Q: How does a binder grip a mostly helical surface where a tryptophan and other greasy side chains lie among charged groups? That is the problem posed by this site on a Dietzia VapC family toxin, from a type II toxin-antitoxin system.

The target sequence is: MTVLLDTHLILWWMSGSPGVGPRSRALLSSSPSRYCSAVSIWEIALKKSRGKLDVVDGFEDQIPSMGMTHLPIDATHAAAVSAVSLPHRDPFDQLLVAQAQVDGLRLLTADAAILSAGLEFVLDARE

The starting minibinder, 68 residues long, is: QNLEGMTAPELLEAIKQLRERKLAQGADREKVELVYHFFMALKATSGYFSEEAVVIILKFFYSRLDDI

The two are predicted to dock like this:
């Protein structure tokens, strides 16, 4: 199973945080591919620049060595954002969901707003 | 119209000029700077996006900034 990680999951994966449920840990360990979206790189860069997140410069270069694969955003993903309906208008969440839908990926997240949308391709990281 | 056919570099410059105009007009500085920070973070990470995706997203930020 190929999974797209939300930004919090990427940070937890990099730090070894225990915030992920046992089923999700097993999934992440056994998956052939774990994707890190360009959206998450953008969100981390924004939060770092605003002092909201403490990550090293060049963190994006560590993504492959941590067992994740960069997944770029193209025009099809960007154009699909208007079709995404979420309770909150977080542009990072909207673009992640759009990318997962367009690329046929499973999105792993603990975000309550994304989970509440009831999308078939979204997996609950707390399980 | 004004954004039609613009390249990413042209859109980047247009957004910078709009930011200056909005601040000079007394628009809400916190809102203007937040949208501008989204733009700057996108520019810094644009290597992970196709050029066409960047253009679509930059037009979105221009519209968000213009509405402030």
């Amino acid at each position: 199973m190929t999974v797209l990680l939300d930004t919090h999951l990427i940070l937890w994966w990099m730090s070894g945080s225990p915030g992920v449920g046992p089923r999700s840990r097993a999934l992440l360990s056994s998956s052939p591919s774990r994707y890190c979206s360009a959206v998450s790189i953008w969100e981390i860069a924004l939060k770092k620049s605003r002092g909201k997140l403490d990550v090293v410069d060049g963190f994006e270069d560590q993504i492959p060595s941590m067992g994740m694969t960069h997944l770029p955003i193209d025009a099809t993903h960007a154009a699909a954002v208007s079709a995404v309906s979420l309770p909150h208008r977080d542009p990072f969440d909207q673009l992640l969901v759009a990318q997962a839908q367009v690329d046929g990926l499973r999105l792993l997240t603990a975000d309550a707003a994304i989970l509440s949308a009831g999308l078939e391709f979204v997996l609950d990281a707390r399980e | 119209q004004n954004l039609e056919g613009m390249t990413a570099p042209e859109l980047l410059e247009a957004i910078k000029q709009l930011r200056e105009r909005k601040l000079a007009q007394g628009a809400d500085r916190e809102k203007v700077e937040l949208v501008y920070h989204f733009f700057m973070a996108l520019k810094a990470t644009s290597g992970y996006f196709s050029e066409e995706a960047v253009v679509i997203i930059l037009k979105f930020f221009y519209s968000r900034l213009d509405d402030i």

A: It has to cover the nonpolar surface without crowding it or leaving polar groups stranded. All structures and outcomes here are model predictions, so experiments might show different effects on binding. Each variant is compared with the reference, the best design so far, which at first is the starting sequence.

Q: What do the binder mutations Phe38Asp and Phe49Leu do together?

A: Phe38, in the binder's second helix, rests against target Leu46, Pro91 and Phe92, and its backbone hydrogen-bonds to target Trp42. Phe49, in the following loop, touches target Ala38, Trp42 and Ile73. The variant is far inferior by the score and has no reliable predicted placement. A charge among nonpolar groups and a lost loop ring could both contribute.

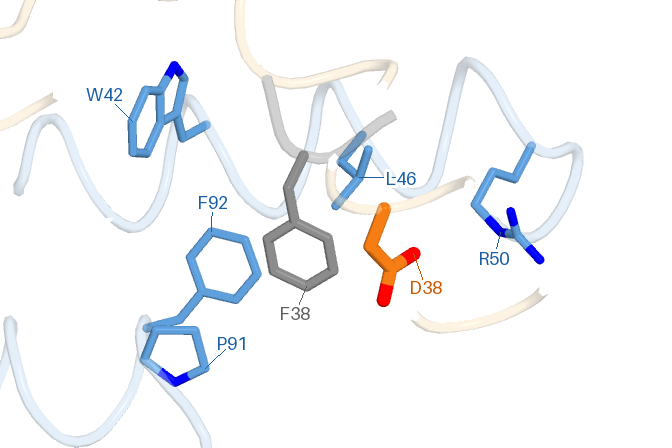
Binder mutation Phe38Asp near target Trp42, Leu46, Pro91 and Phe92, with the old side chain gray, the new one orange and target residues blue. The close-ups each come from a single predicted structure, whose polar contacts are dashed; some don't hold up in repeat predictions, and the text doesn't count them.

Q: What about Thr45Trp?

A: Binder Thr45, in the second helix, lies against target Ile41 and Trp42. By the score, tryptophan is far inferior, and the binder's position becomes uncertain. The large ring probably cannot fit where threonine sits.

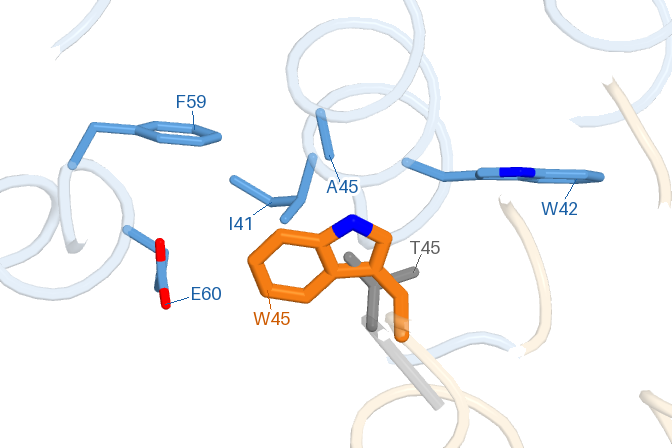
Binder mutation Thr45Trp beside target Ile41, Trp42 and Ala45.

Q: And His37Arg with Tyr48Gln?

A: Both are in the second helix. His37 only grazes target Leu46 and Arg50, whereas Tyr48 covers target Ala38, Ile41, Glu60 and His70 and shares a backbone hydrogen bond with Ile73. This pair is far inferior by the score. Gln48 keeps the backbone bond and the Ala38 contact alone, while Arg37 brings its positive charge against target Arg50. Repulsion and lost packing are both plausible causes.

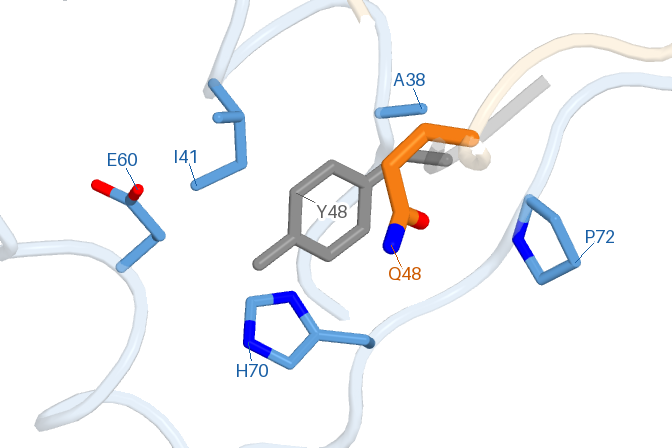
Binder mutation Tyr48Gln with target Ala38, Ile41, Glu60 and His70.

Q: How does Thr45Ile fare?

A: It replaces the threonine touching target Ile41 and Trp42, and is inferior by a wide margin on the score. No dependable complex emerges. Isoleucine branches as threonine does, so its extra bulk or missing hydroxyl may be responsible.

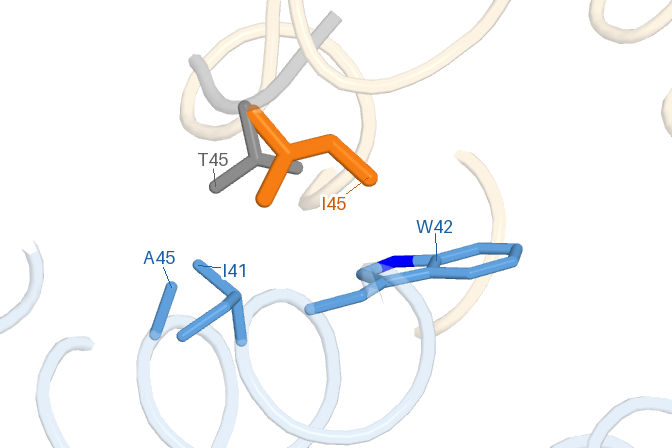
Binder mutation Thr45Ile near target Ile41, Trp42 and Ala45.

Q: What happens with Tyr48His?

A: A smaller ring replaces the tyrosine spanning target Ala38, Ile41, Glu60 and His70. The result is inferior by the score. His48 retains Ala38 and the backbone bond to Ile73 but loses the rest, and binder Ser50 loses its hydrogen bond to the backbone of target Ala75. Histidine seems too short to cover the patch.

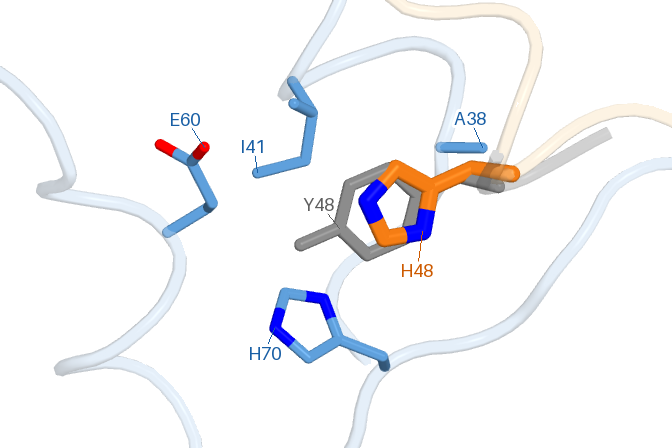
Binder mutation Tyr48His with target Ala38, Ile41, Glu60 and His70.

Q: And Tyr48Ser?

A: This removes the ring from that same patch, and the variant is far inferior by the score. Ser48 keeps only the backbone bond to target Ile73. Elsewhere, binder Thr45 parts from target Ile41, and binder Phe61 from Trp42. The backbone bond apparently cannot stand in for side-chain packing.

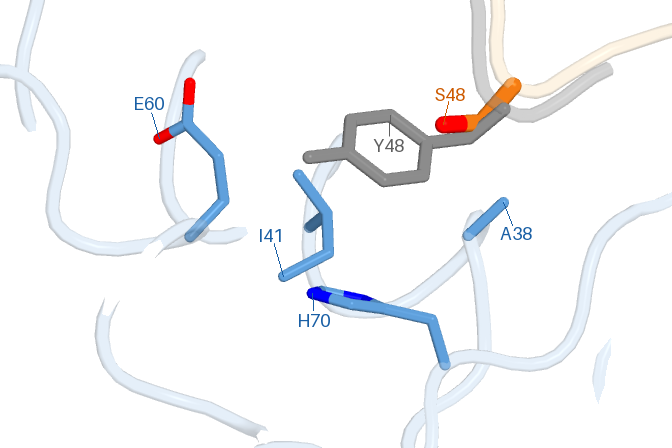
Binder mutation Tyr48Ser with target Ala38, Ile41, Glu60 and His70.

Q: What comes of combining Phe38Trp and Thr45Arg?

A: Phe38 meets target Leu46, Pro91 and Phe92, and Thr45 meets Ile41 and Trp42. The score rates the combination far inferior. Trp38 preserves the phenylalanine's contacts, while Arg45 touches target Ile41 and Ala45 but leaves Trp42. That suggests trouble at position 45, although the two effects are not separated.

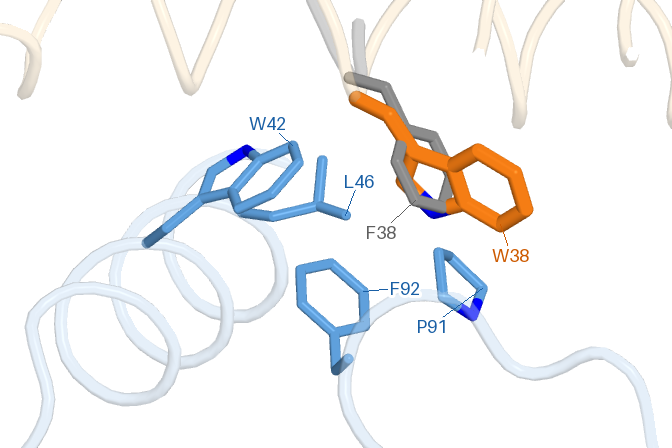
Binder mutation Phe38Trp near target Trp42, Leu46, Pro91 and Phe92.

Q: What does Phe61Ile do?

A: Phe61 reaches from the binder's third helix to target Trp42. Isoleucine is far inferior by the score, with no trustworthy docking arrangement. A side chain that branches right beside the backbone may have an unsuitable shape for reaching the tryptophan.

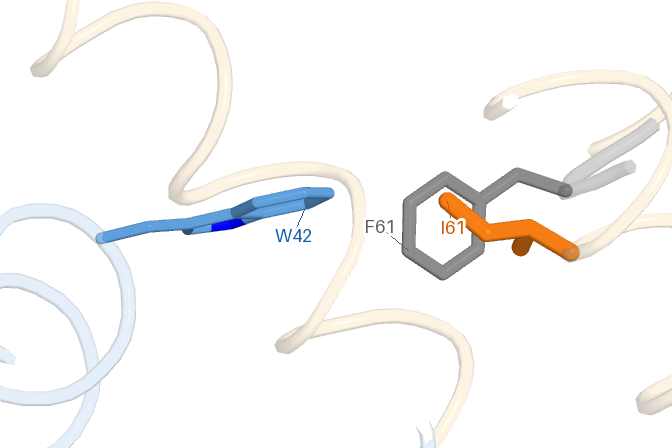
Binder mutation Phe61Ile beside target Trp42.

Q: How about Phe38Trp with Ile57Asn?

A: Phe38 sits against target Leu46, Pro91 and Phe92, while Ile57, in the third helix, contacts Trp42 and Ala78. This variant is far inferior by the score, and its placement is unresolved. Burying a polar amide beside Trp42 is probably costly, but the larger ring at position 38 may share the blame.

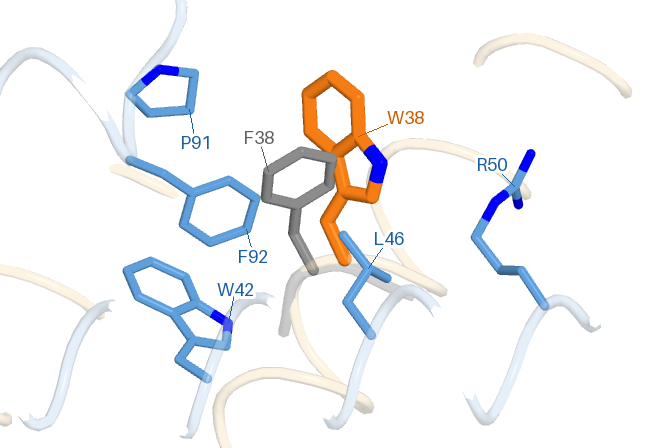
Binder mutation Phe38Trp, overlaid on the reference pose, near target Trp42, Leu46, Pro91 and Phe92.

Q: Where does Tyr48Ile rank?

A: It exchanges the ring on target Ala38, Ile41, Glu60 and His70 for a branched hydrocarbon. By the score it is far inferior, and the prediction settles on no clear complex. Greasiness alone seems insufficient here, with tyrosine's length and flat face likely to matter.

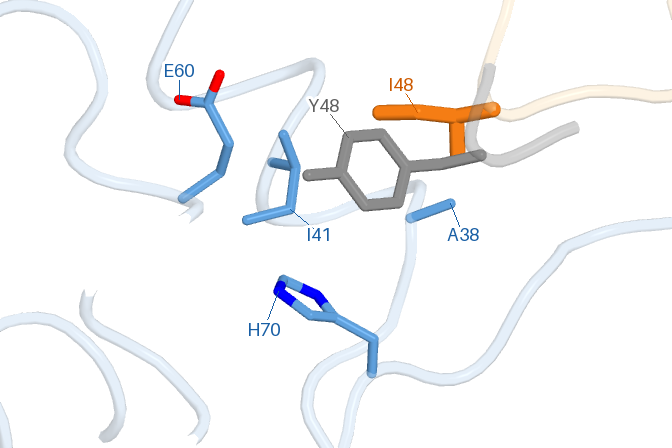
Binder mutation Tyr48Ile with target Ala38, Ile41, Glu60 and His70.

Q: What about Phe49Leu by itself?

A: The loop's phenylalanine nestles against target Ala38, Trp42 and Ile73. Even alone, this mutation is far inferior by the score and leaves the binding geometry uncertain. Leucine is still nonpolar, so the ring's size and shape probably count.

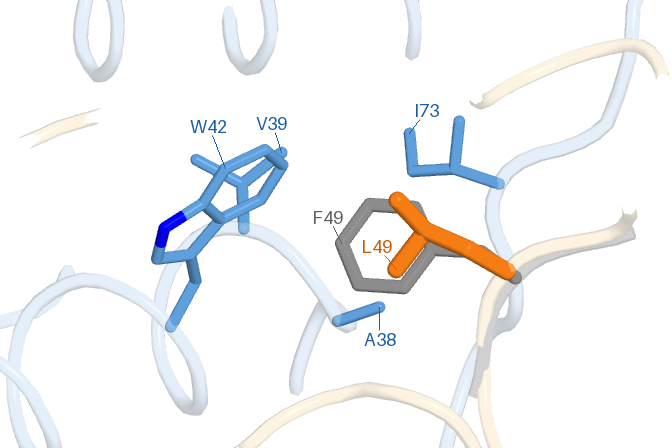
Binder mutation Phe49Leu near target Ala38, Val39, Trp42 and Ile73.

Q: And Leu42Val?

A: Binder Leu42, in the second helix, presses on the target's Trp42. Valine proves far inferior by the score. It scarcely reaches the tryptophan, binder Thr45 loses target Ile41, and binder Ser50 loses Asp74 and Ala75. New contacts from the third helix apparently do not compensate for the shortened side chain.

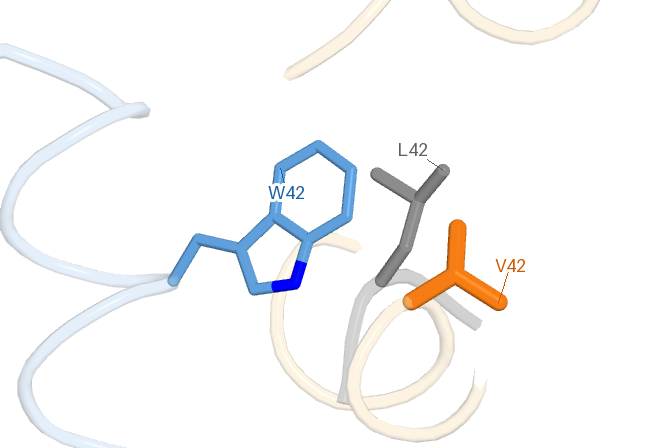
Binder mutation Leu42Val beside target Trp42.

Q: What follows from Ala41Trp with Ile56Phe?

A: Ala41, in the second helix, touches target Leu46, and Ile56, in the third, touches Ala75 and Ala78. The pair is far inferior by the score, with no convincing fit to the target. Either enlarged side chain could hold the surfaces apart.

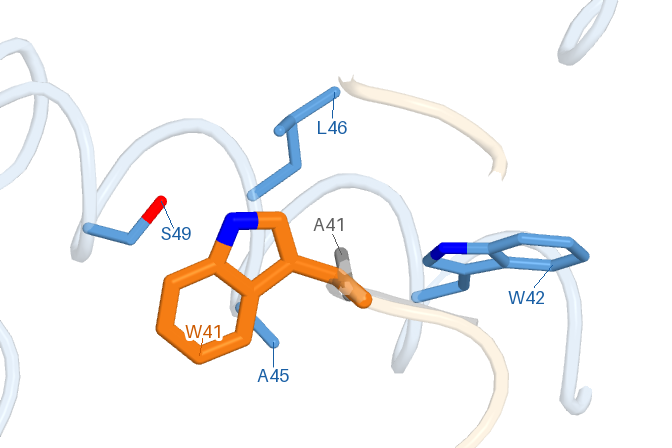
Binder mutation Ala41Trp near target Trp42, Ala45, Leu46 and Ser49.

Q: And Phe38Val with Ala41Phe?

A: Both original residues touch target Leu46, and Phe38 also reaches Pro91 and Phe92. On the score, the variant is far inferior. Val38 gains packing against target Trp42 but loses Pro91, Phe41 adds target Ser49, and binder Ser50 loses Asp74 and Ala75. Moving bulk along the helix may disturb how the loop sits.

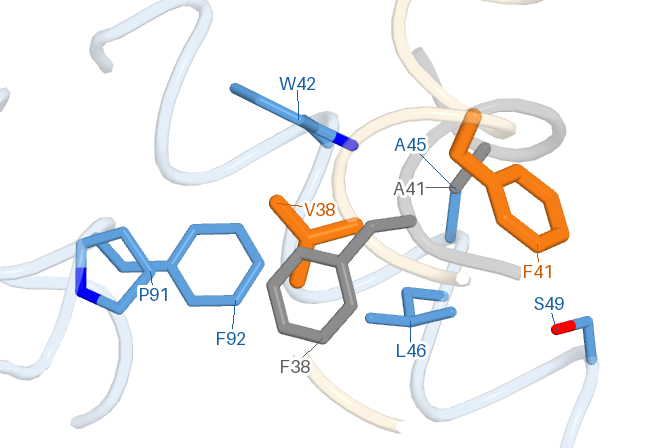
Binder mutations Phe38Val and Ala41Phe with target Trp42, Leu46, Ser49, Pro91 and Phe92.

Q: What does Phe38Met do?

A: It puts a flexible, sulfur-containing chain in place of the ring against target Leu46, Pro91 and Phe92. This variant is far superior by the score and becomes the reference. Met38 keeps those contacts and the backbone hydrogen bond to Trp42, and also packs against that tryptophan. Methionine probably combines enough reach with the freedom to follow this nonpolar surface.

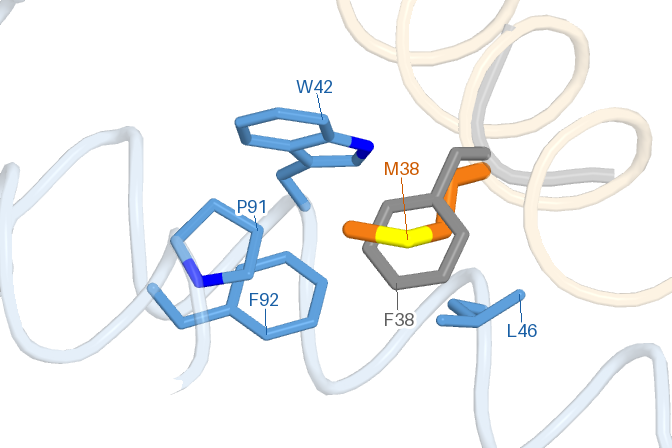
Binder mutation Phe38Met near target Trp42, Leu46, Pro91 and Phe92.

Q: With Met38 in place, how do His37Asp and Phe61Leu fare?

A: In this reference, His37 hydrogen-bonds to target Arg50, and Phe61 touches Trp42 and Pro91. The pair is superior by the score, so both mutations join the reference. Asp37 lies against Arg50 and forms a salt bridge with it, while Leu61 keeps Trp42 but gives up Pro91. Charge pairing is a plausible benefit, and leucine, branching farther out than isoleucine, may suit the helix better than that isomer. Neither mutation can be credited alone.

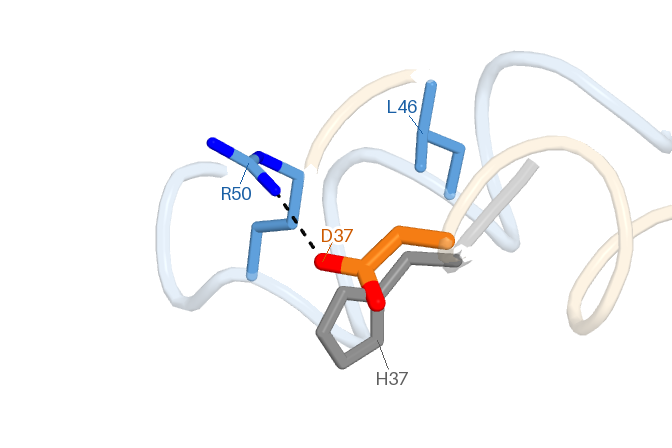
Binder mutation His37Asp beside target Leu46 and Arg50.

Q: What about Ala41Gln with Glu52Asp?

A: Ala41 now contacts target Ala45 and Leu46, and Glu52, in the third helix, just brushes Ala75. The variant is inferior by the score, so the reference stands. Gln41 keeps alanine's contacts and adds a hydrogen bond to target Ser49, Asp52 remains peripheral, and binder Asp37 loses its packing against Arg50. That loss, or aspartate's lower helix propensity, may outweigh the new bond, but the contacts do not settle it.

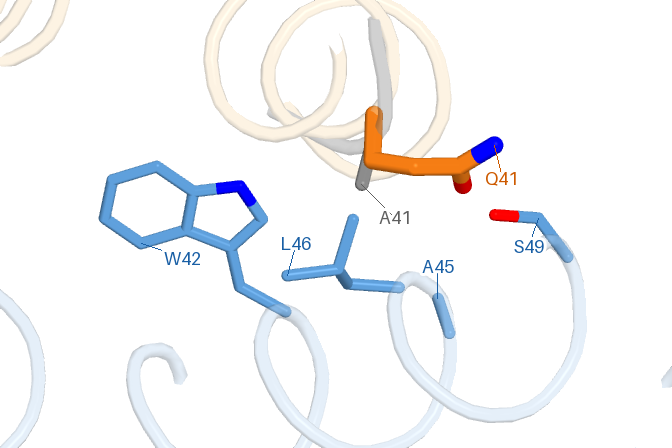
Binder mutation Ala41Gln near target Trp42, Ala45, Leu46 and Ser49.

Q: Which design ranks highest overall?

A: The one carrying His37Asp, Phe38Met and Phe61Leu. It is far superior to the start by the score, and its interface is predicted with confidence.

Its sequence is: QNLEGMTAPELLEAIKQLRERKLAQGADREKVELVYDMFMALKATSGYFSEEAVVIILKFLYSRLDDI

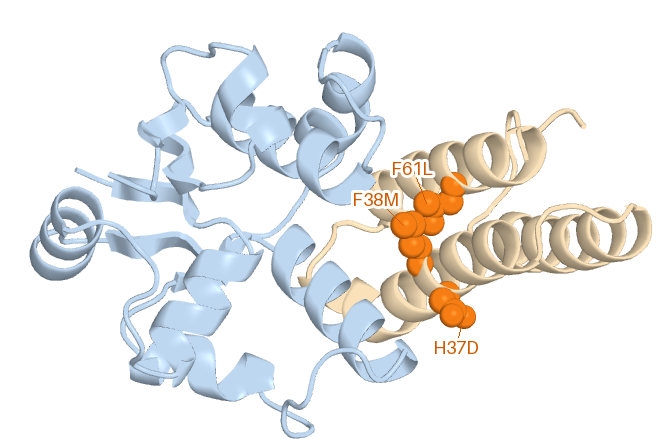
The whole final complex, with the target pale blue, the binder pale orange and the side chains from His37Asp, Phe38Met and Phe61Leu as orange spheres.

Q: What does this target want from a binder?

A: The predictions favor closely fitted, largely nonpolar packing around target Trp42, supplied by binder Leu42, Thr45, Phe49, Ile57 and Leu61. Beside it, they prefer a flexible methionine at binder position 38 against target Leu46, Pro91 and Phe92, and a full tyrosine at 48 across Ala38, Ile41, Glu60 and His70. Binder Tyr48 and Ser50 also make backbone hydrogen bonds to target Ile73. An aspartate at binder position 37 complements target Arg50, though its support comes only in combination with Leu61.

On the binder, the predictions argue against shortening Leu42, replacing the rings at 48 and 49, enlarging Thr45 or putting isoleucine at 61. Less directly, paired mutations suggest keeping position 41 small, 38 and 57 nonpolar, and 37 free of positive charge. Shape appears to matter as much as greasiness, since even a modest swap between nonpolar side chains can sharply weaken predicted binding.